A binder for this site on bacterial thymidylate synthase had to solve a mixed chemical problem. The surface combined strands, whose backbone groups could form hydrogen bonds, with helices bearing aliphatic and aromatic side chains, and acidic residues lay among both. Covering such a surface means excluding water from its nonpolar parts while leaving its polar groups with partners.

The target sequence was: MIELTTKIVQTPEILAASVDDETMAMDLESNNYYGMGRVGSHIWELLEQPLTIVELCSTLQKKFEVDSETCQRDVLPFVQQLVDEKLVRIVKA

The starting design, a 90-residue minibinder, was: SRKKKLKKQIKEVLKEMTKIFKILAAAEEDGTRTYKWKATKNAAELIPLAKLEFNKKEFKKISEKTRKELLKELLKFMEEARKLFEKLKQ

Structure prediction before any mutation:
């Protein structure tokens, strides 16, 4: 279970491509495909480098009208699912 | 190299799939949702992941006929990407 200060980064083996604010990703090993819209696509792009949920939300708040509490409440379970799907991974502290 | 070219080709297919996904996602009332696609013999199974409620996208309805056509086109691109991946493994 990730926390607000857990660092997360894209899994290197995932292939993805973006058009505007949308991203499709493919896990080559499982043959699963993922479509990420608007905010999810931005989170994916930001995770090209290791970031925490707090850092993600700080950056997202620059682009989207959302307060910190709402952002962290929504983004944490979203990123947890990306971890569960192995699209992103936890960076050991 | 051969592997680098194949990965680039897969990414180009993913870009075409993203264009289709944009239209399909805009047609969903919960357009901020991320979806997992599982390929089966008969259909792609759509599995919703957690949605990001704070930034809903404008809804753009499409006909059921158009939706089915886009899903078929998406499946064709998925098959193309899989074939390129199989070449990558060789």
């Amino acid at each position: 279970m990730i926390e607000l200060t857990t660092k997360i980064v894209q899994t290197p083996e995932i292939l993805a491509a973006s058009v505007d604010d949308e991203t499709m990703a493919m896990d080559l090993e499982s043959n699963n495909y993922y479509g990420m819209g608007r905010v999810g696509s931005h989170i994916w792009e930001l995770l090209e480098q290791p970031l925490t949920i707090v850092e993600l939300c700080s950056t997202l708040q620059k682009k989207f009208e959302v307060d910190s509490e709402t952002c962290q409440r929504d983004v944490l379970p979203f990123v947890q699912q990306l971890v569960d799907e192995k699209l992103v991974r936890i960076v050991k502290a | 190299s051969r592997k680098k070219k194949l990965k680039k080709q897969i990414k180009e297919v993913l870009k075409e799939m993203t264009k289709i996904f944009k239209i399909l996602a805009a047609a969903e009332e919960d357009g901020t949702r991320t979806y997992k696609w599982k390929a089966t013999k008969n259909a792609a199974e759509l599995i919703p992941l957690a949605k990001l409620e704070f930034n809903k996208k404008e809804f753009k309805k499409i006909s059921e006929k158009t939706r089915k056509e886009l899903l078929k086109e998406l499946l064709k691109f998925m098959e193309e990407a899989r074939k390129l991946f199989e070449k990558l493994k060789q």

Every structure and reported effect came from computational prediction, not from measurement. Each step altered the working design, the best variant up to that point, and was compared with it.

The first substitution, Arg82Asp, appeared to boost predicted binding. In the binder's second helix, arginine had only grazed target Asn31 and Tyr33, whereas aspartate formed hydrogen bonds with both, and binder Ala81 also settled against Tyr33. A short carboxylate probably suited these amide and hydroxyl donors better than a long cation did. The substitution was kept.

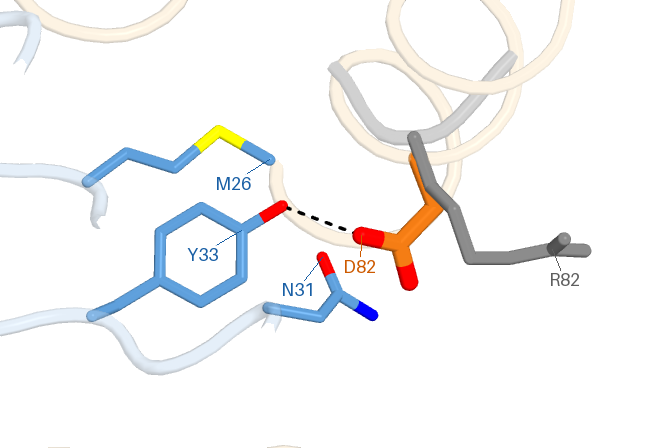
Arg82Asp, with the old side chain in gray, the new one in orange, and target Met26, Asn31 and Tyr33 in blue. The close-ups each come from a single predicted structure, whose polar contacts are dashed; the description keeps to bonds found in a majority of the models.

With Phe85Asn, computed affinity increased relative to the working design. Phenylalanine, a turn further along the same helix, had rested on target Met26 and Leu28. Asparagine preserved that packing and added hydrogen bonds to the target's Leu28 backbone and Asn31, while binder Lys89 also reached the Leu28 backbone. Satisfying polar groups that a phenyl ring could not was the likely benefit, and Asn85 was carried forward.

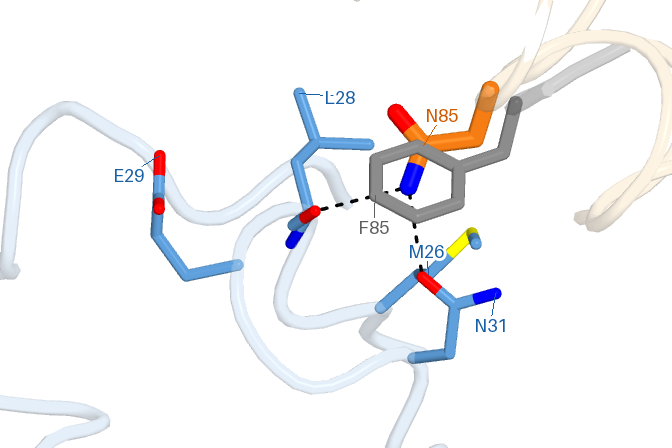
Phe85Asn beside target Met26, Leu28, Glu29 and Asn31.

The result for Arg33Asn/Thr34Leu was that modelled binding improved. In the binder's first strand, Arg33 had scarcely met the target, but Asn33 paired its backbone with target Gly37 and hydrogen-bonded to the main chain of Gly37 and Gly40. Leu34 retained threonine's contacts with target Met36 and Phe78 and extended to Gln81 and Leu82. Either the hydrogen bonds or the fuller nonpolar packing could have been responsible, and both substitutions entered the working design.

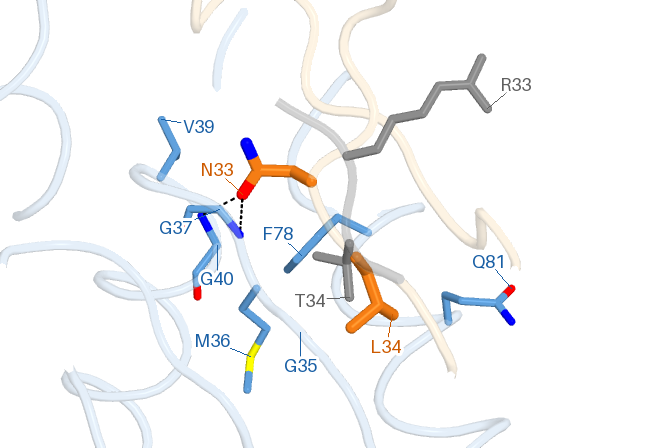
Arg33Asn/Thr34Leu among target residues including Met36, Gly37, Gly40, Phe78 and Gln81.

As for Leu52Phe, predicted binding stayed where it was. This binder loop leucine already lay against target Val39, Asp74, Val75 and Phe78, and the ring additionally reached Ile43. Leucine apparently covered the patch well enough, and it was retained.

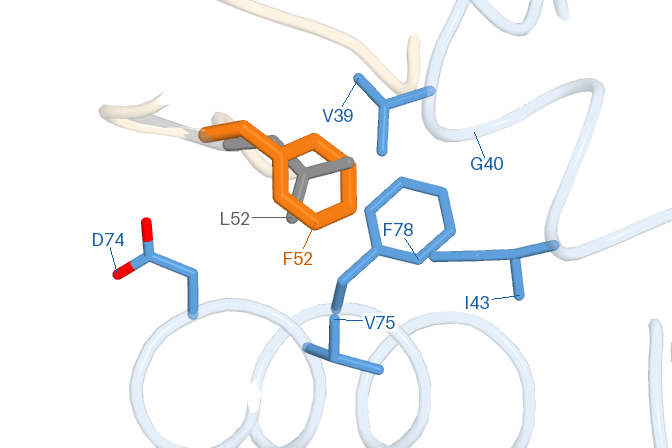
Leu52Phe facing target Val39, Ile43, Asp74, Val75 and Phe78.

In the calculations, Lys36Arg appeared to be neutral. Either cation on the binder's first strand packed against target Tyr34 and formed a salt bridge with Glu85, although arginine lost contact with Asn32. The shared charge plausibly made them interchangeable, and lysine stayed.

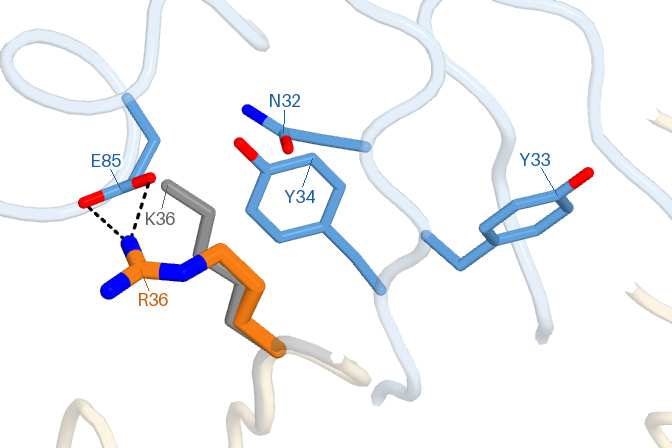
Lys36Arg near target Asn32, Tyr33, Tyr34 and Glu85.

The Lys22Asp variant roughly matched the working design in computed affinity. Reversing this charge in the binder's first helix removed a salt bridge to target Asp20 and placed an acid near target Glu22. Binder Thr18 also lost its hydrogen bond to the target's Ala17 backbone. Solvent screening, or new packing by binder Leu14 and Lys15, may have softened these losses. The change was not adopted.

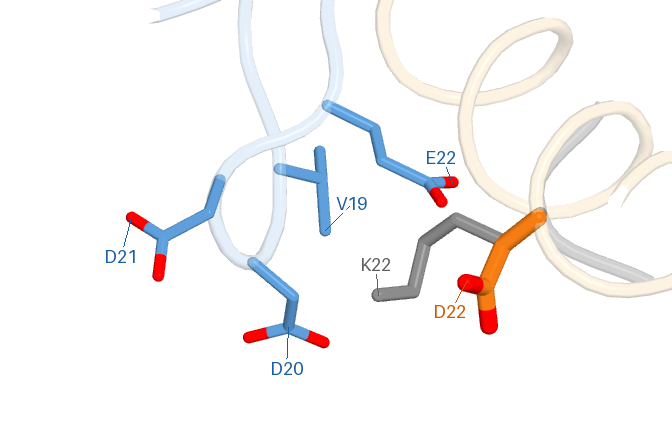
Lys22Asp alongside target Val19, Asp20, Asp21 and Glu22.

The finding for Phe54Met was that predicted binding held steady. From the binder loop, methionine kept the ring's contacts with target Val39, Phe64, Val66 and Cys71, gave up packing on Asp74 and Val75, and bonded to Asp74 through its backbone. A flexible nonpolar chain thus seemed an adequate replacement, but phenylalanine remained.

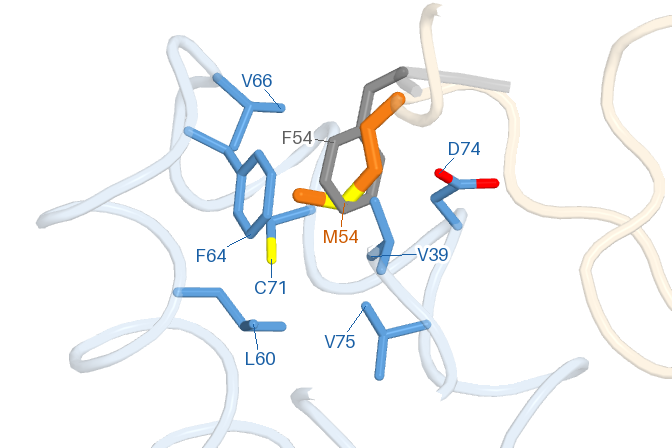
Phe54Met among target Val39, Phe64, Val66, Cys71, Asp74 and Val75.

When it came to Leu52Val/Glu53Asn, modelled binding was essentially unchanged. The smaller Val52 held target Val39 and Phe78 but no longer reached Asp74 or Val75. Asn53 removed a negative charge close to target Asp74 while making little contact itself. Reduced repulsion may have offset reduced packing, or neither may have mattered much. The pair was set aside.

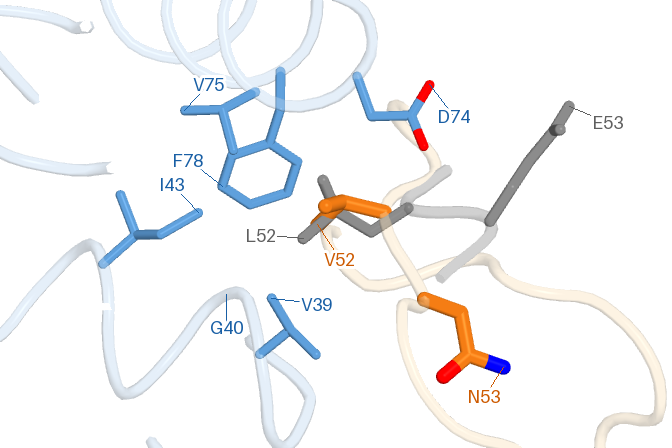
Leu52Val/Glu53Asn opposite target Val39, Asp74, Val75 and Phe78.

Leu34Lys appeared to compromise predicted binding severely. Leucine had nestled among target Met36, Phe78, Gln81 and Leu82, whereas lysine found no stable contact, and neighbouring binder Asn33 lost its hold on target Gly37. The probable cause was the cost of burying a charge in a largely nonpolar pocket, with the disturbance spreading along the strand. Leucine was kept.

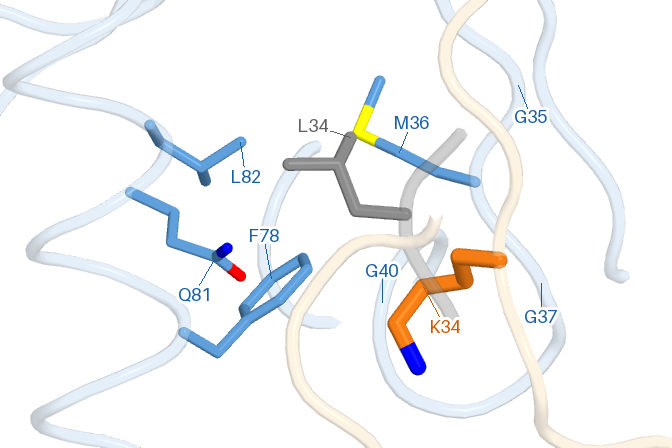
Leu34Lys with target Met36, Gly37, Phe78, Gln81 and Leu82.

With Ala81Pro, computed affinity fell far below that of the working design. Alanine had sat against target Tyr33, but the variant could not be placed reliably on the target, so its contacts were unknown. Proline lacks an amide hydrogen and may have distorted the second helix, which also carried binder Asp82 and Asn85. It was rejected.

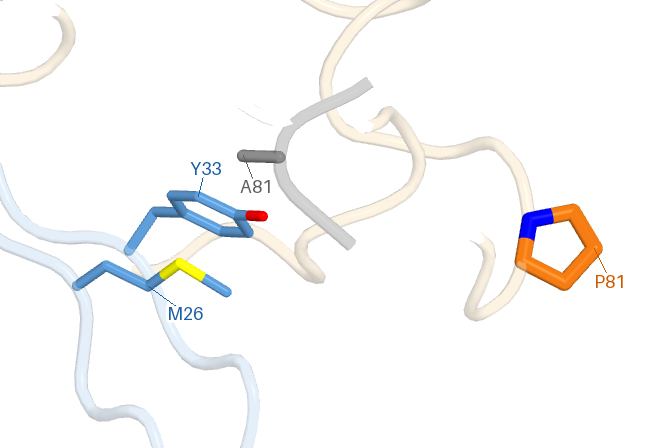
Ala81Pro, laid onto the earlier design's pose, with target Met26 and Tyr33.

The outcome of Tyr35Phe/Phe54Lys was that modelled binding deteriorated. Binder residue 35 kept its backbone pairing with target Gly35, but Lys54 sustained none of phenylalanine's packing around target Val39, Phe64, Val66 and Cys71. A charge ill suited to this hydrophobic patch was the likelier cause, although the substitutions were not tested separately. Neither was carried forward.

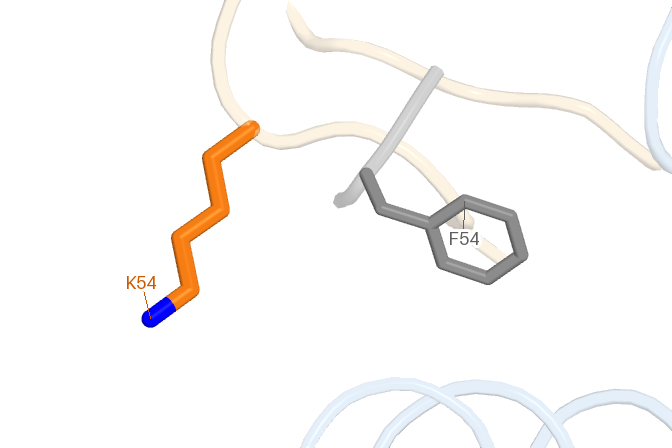
Phe54Lys, with the old binder laid onto the new pose and no target residue near enough to draw.

In the case of Lys36Gln/Asn85Trp, predicted binding remained about level. Gln36 still touched target Tyr34 but forfeited the salt bridge to Glu85. Trp85 packed against target Met26, Leu28 and Asn31, losing the hydrogen bond to Asn31 while keeping that to the Leu28 backbone. Tryptophan and asparagine both offer a donor that phenylalanine lacks, which may explain the tolerance, though compensation between the substitutions was possible. The working design was unchanged.

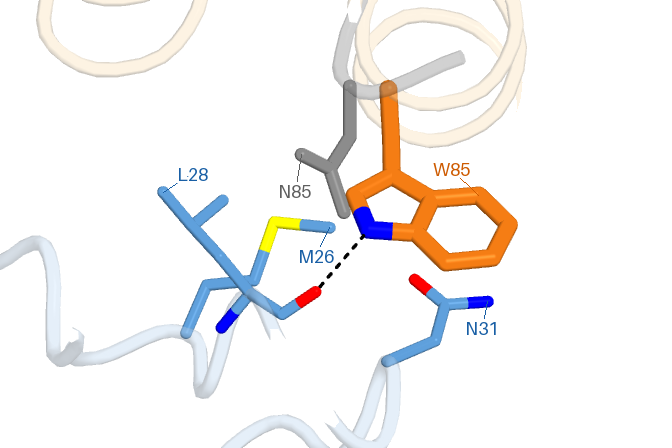
Asn85Trp against target Met26, Leu28 and Asn31.

According to the predictions, Trp37Val appeared to strengthen binding. At this position in the binder's first strand, both residues packed against target Met24, Tyr33 and Tyr34 and paired with the Tyr33 backbone, so the contacts did not explain the gain. Valine's general preference for strands may have contributed. The substitution joined the working design.

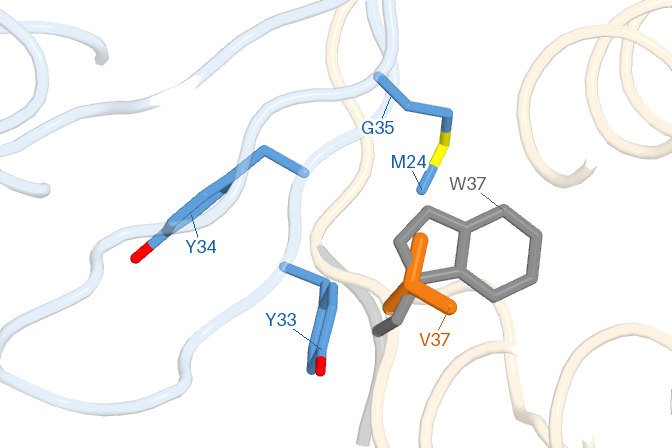
Trp37Val beside target Met24, Tyr33, Tyr34 and Gly35.

The Met78Leu variant had about the same computed affinity as the working design. In the binder's second helix, leucine reproduced both the packing against target Tyr33 and the hydrogen bond to it from the binder backbone. Either nonpolar side chain seemed sufficient, and methionine stayed.

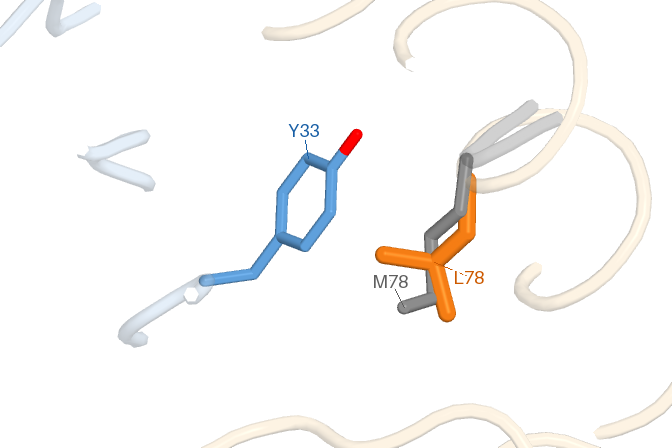
Met78Leu next to target Tyr33.

For Lys11Arg, the conclusion was that predicted binding held steady. Lysine in the binder's first helix had leaned on target Leu15, while arginine only brushed Leu15, Ala16 and Ala17. This contact presumably contributed little, and the substitution was dropped.

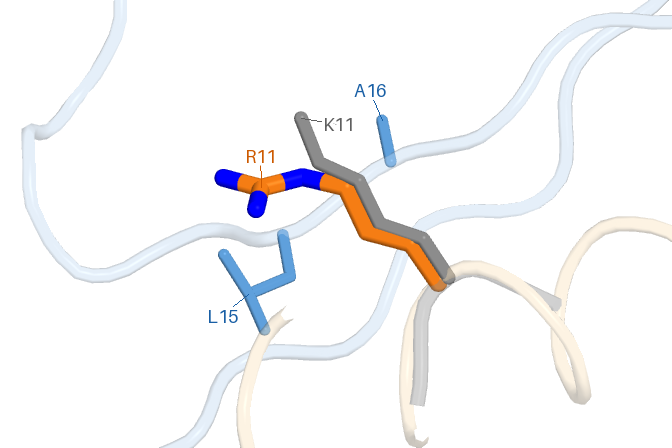
Lys11Arg near target Leu15 and Ala16.

As for Phe54Ile, modelled binding stayed much as it was. Isoleucine retained target Val39, Phe64 and Cys71, lost Val66 and Val75, and engaged Asp74 through packing and its own backbone. Together with the methionine result, this suggested that nonpolar bulk mattered more here than aromaticity. Phenylalanine was again retained.

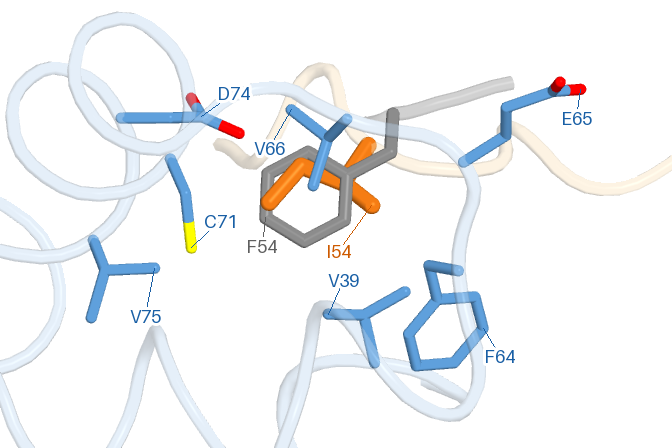
Phe54Ile among target Val39, Phe64, Val66, Cys71, Asp74 and Val75.

Met17Gly appeared neutral for predicted binding. Methionine in the binder's first helix had covered target Met24 and Tyr33, and glycine left only a glancing contact with Met24. Binder Leu74 now packed against that target methionine, perhaps compensating for the missing side chain. Met17 was kept.

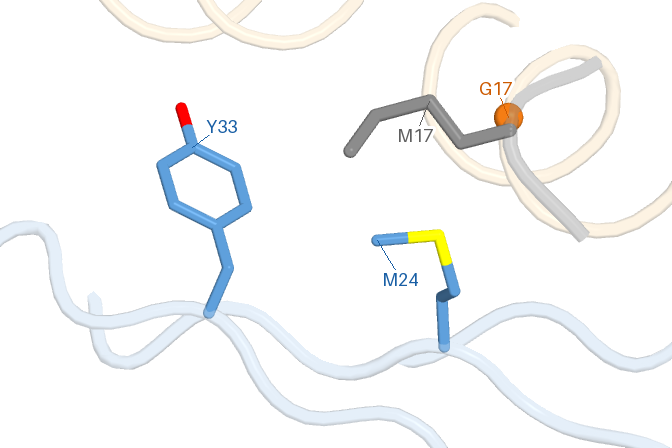
Met17Gly with target Met24 and Tyr33.

With Lys22Arg, computed affinity was comparable to that of the working design. Arginine preserved the salt bridges to target Asp20 and Glu22 and added packing against Asp20. Since aspartate had also been tolerated, charge at this binder position seemed to matter little, and lysine remained.

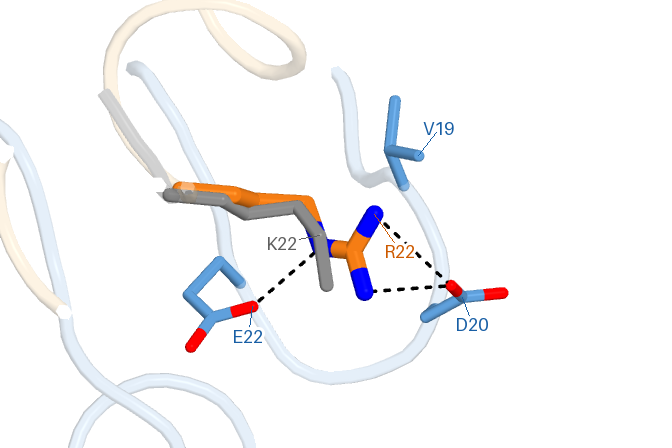
Lys22Arg alongside target Val19, Asp20 and Glu22.

The best design overall therefore carried Arg33Asn/Thr34Leu/Trp37Val/Arg82Asp/Phe85Asn. It was predicted to bind far better than the starting design, and its interface was modelled with confidence.

Its sequence was: SRKKKLKKQIKEVLKEMTKIFKILAAAEEDGTNLYKVKATKNAAELIPLAKLEFNKKEFKKISEKTRKELLKELLKFMEEADKLNEKLKQ

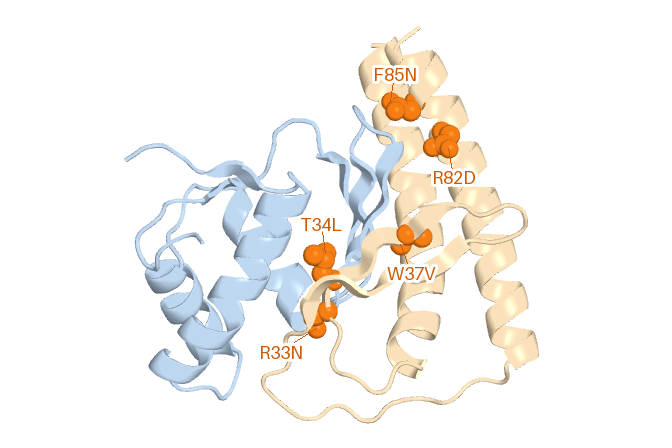
The final complex, with the target in pale blue, the binder in pale orange, and side chains differing from the start as orange spheres.

Taken together, the predictions favoured a binder whose strand residues 33, 35 and 37 paired with the target backbone at Gly37, Gly35 and Tyr33, with valine preferred to tryptophan at binder position 37. Nonpolar side chains covered the target helices: binder Leu34 lay against target Phe78 and Leu82, and phenylalanine, methionine or isoleucine served at binder position 54 against target Val39, Phe64 and Cys71. Near target Leu28, Asn31 and Tyr33, the preference was for hydrogen-bonding partners, namely aspartate at binder position 82 and a donor such as asparagine at 85. In the first helix, binder Leu14, Thr18 and Phe21 made broad contact but were never varied, while binder positions 11, 17, 22, 36, 52 and 78 accepted the replacements tried without predicted gain. The changes to avoid, on this computed evidence, were lysine at binder position 34, probably lysine at 54, and proline at 81 within the second helix.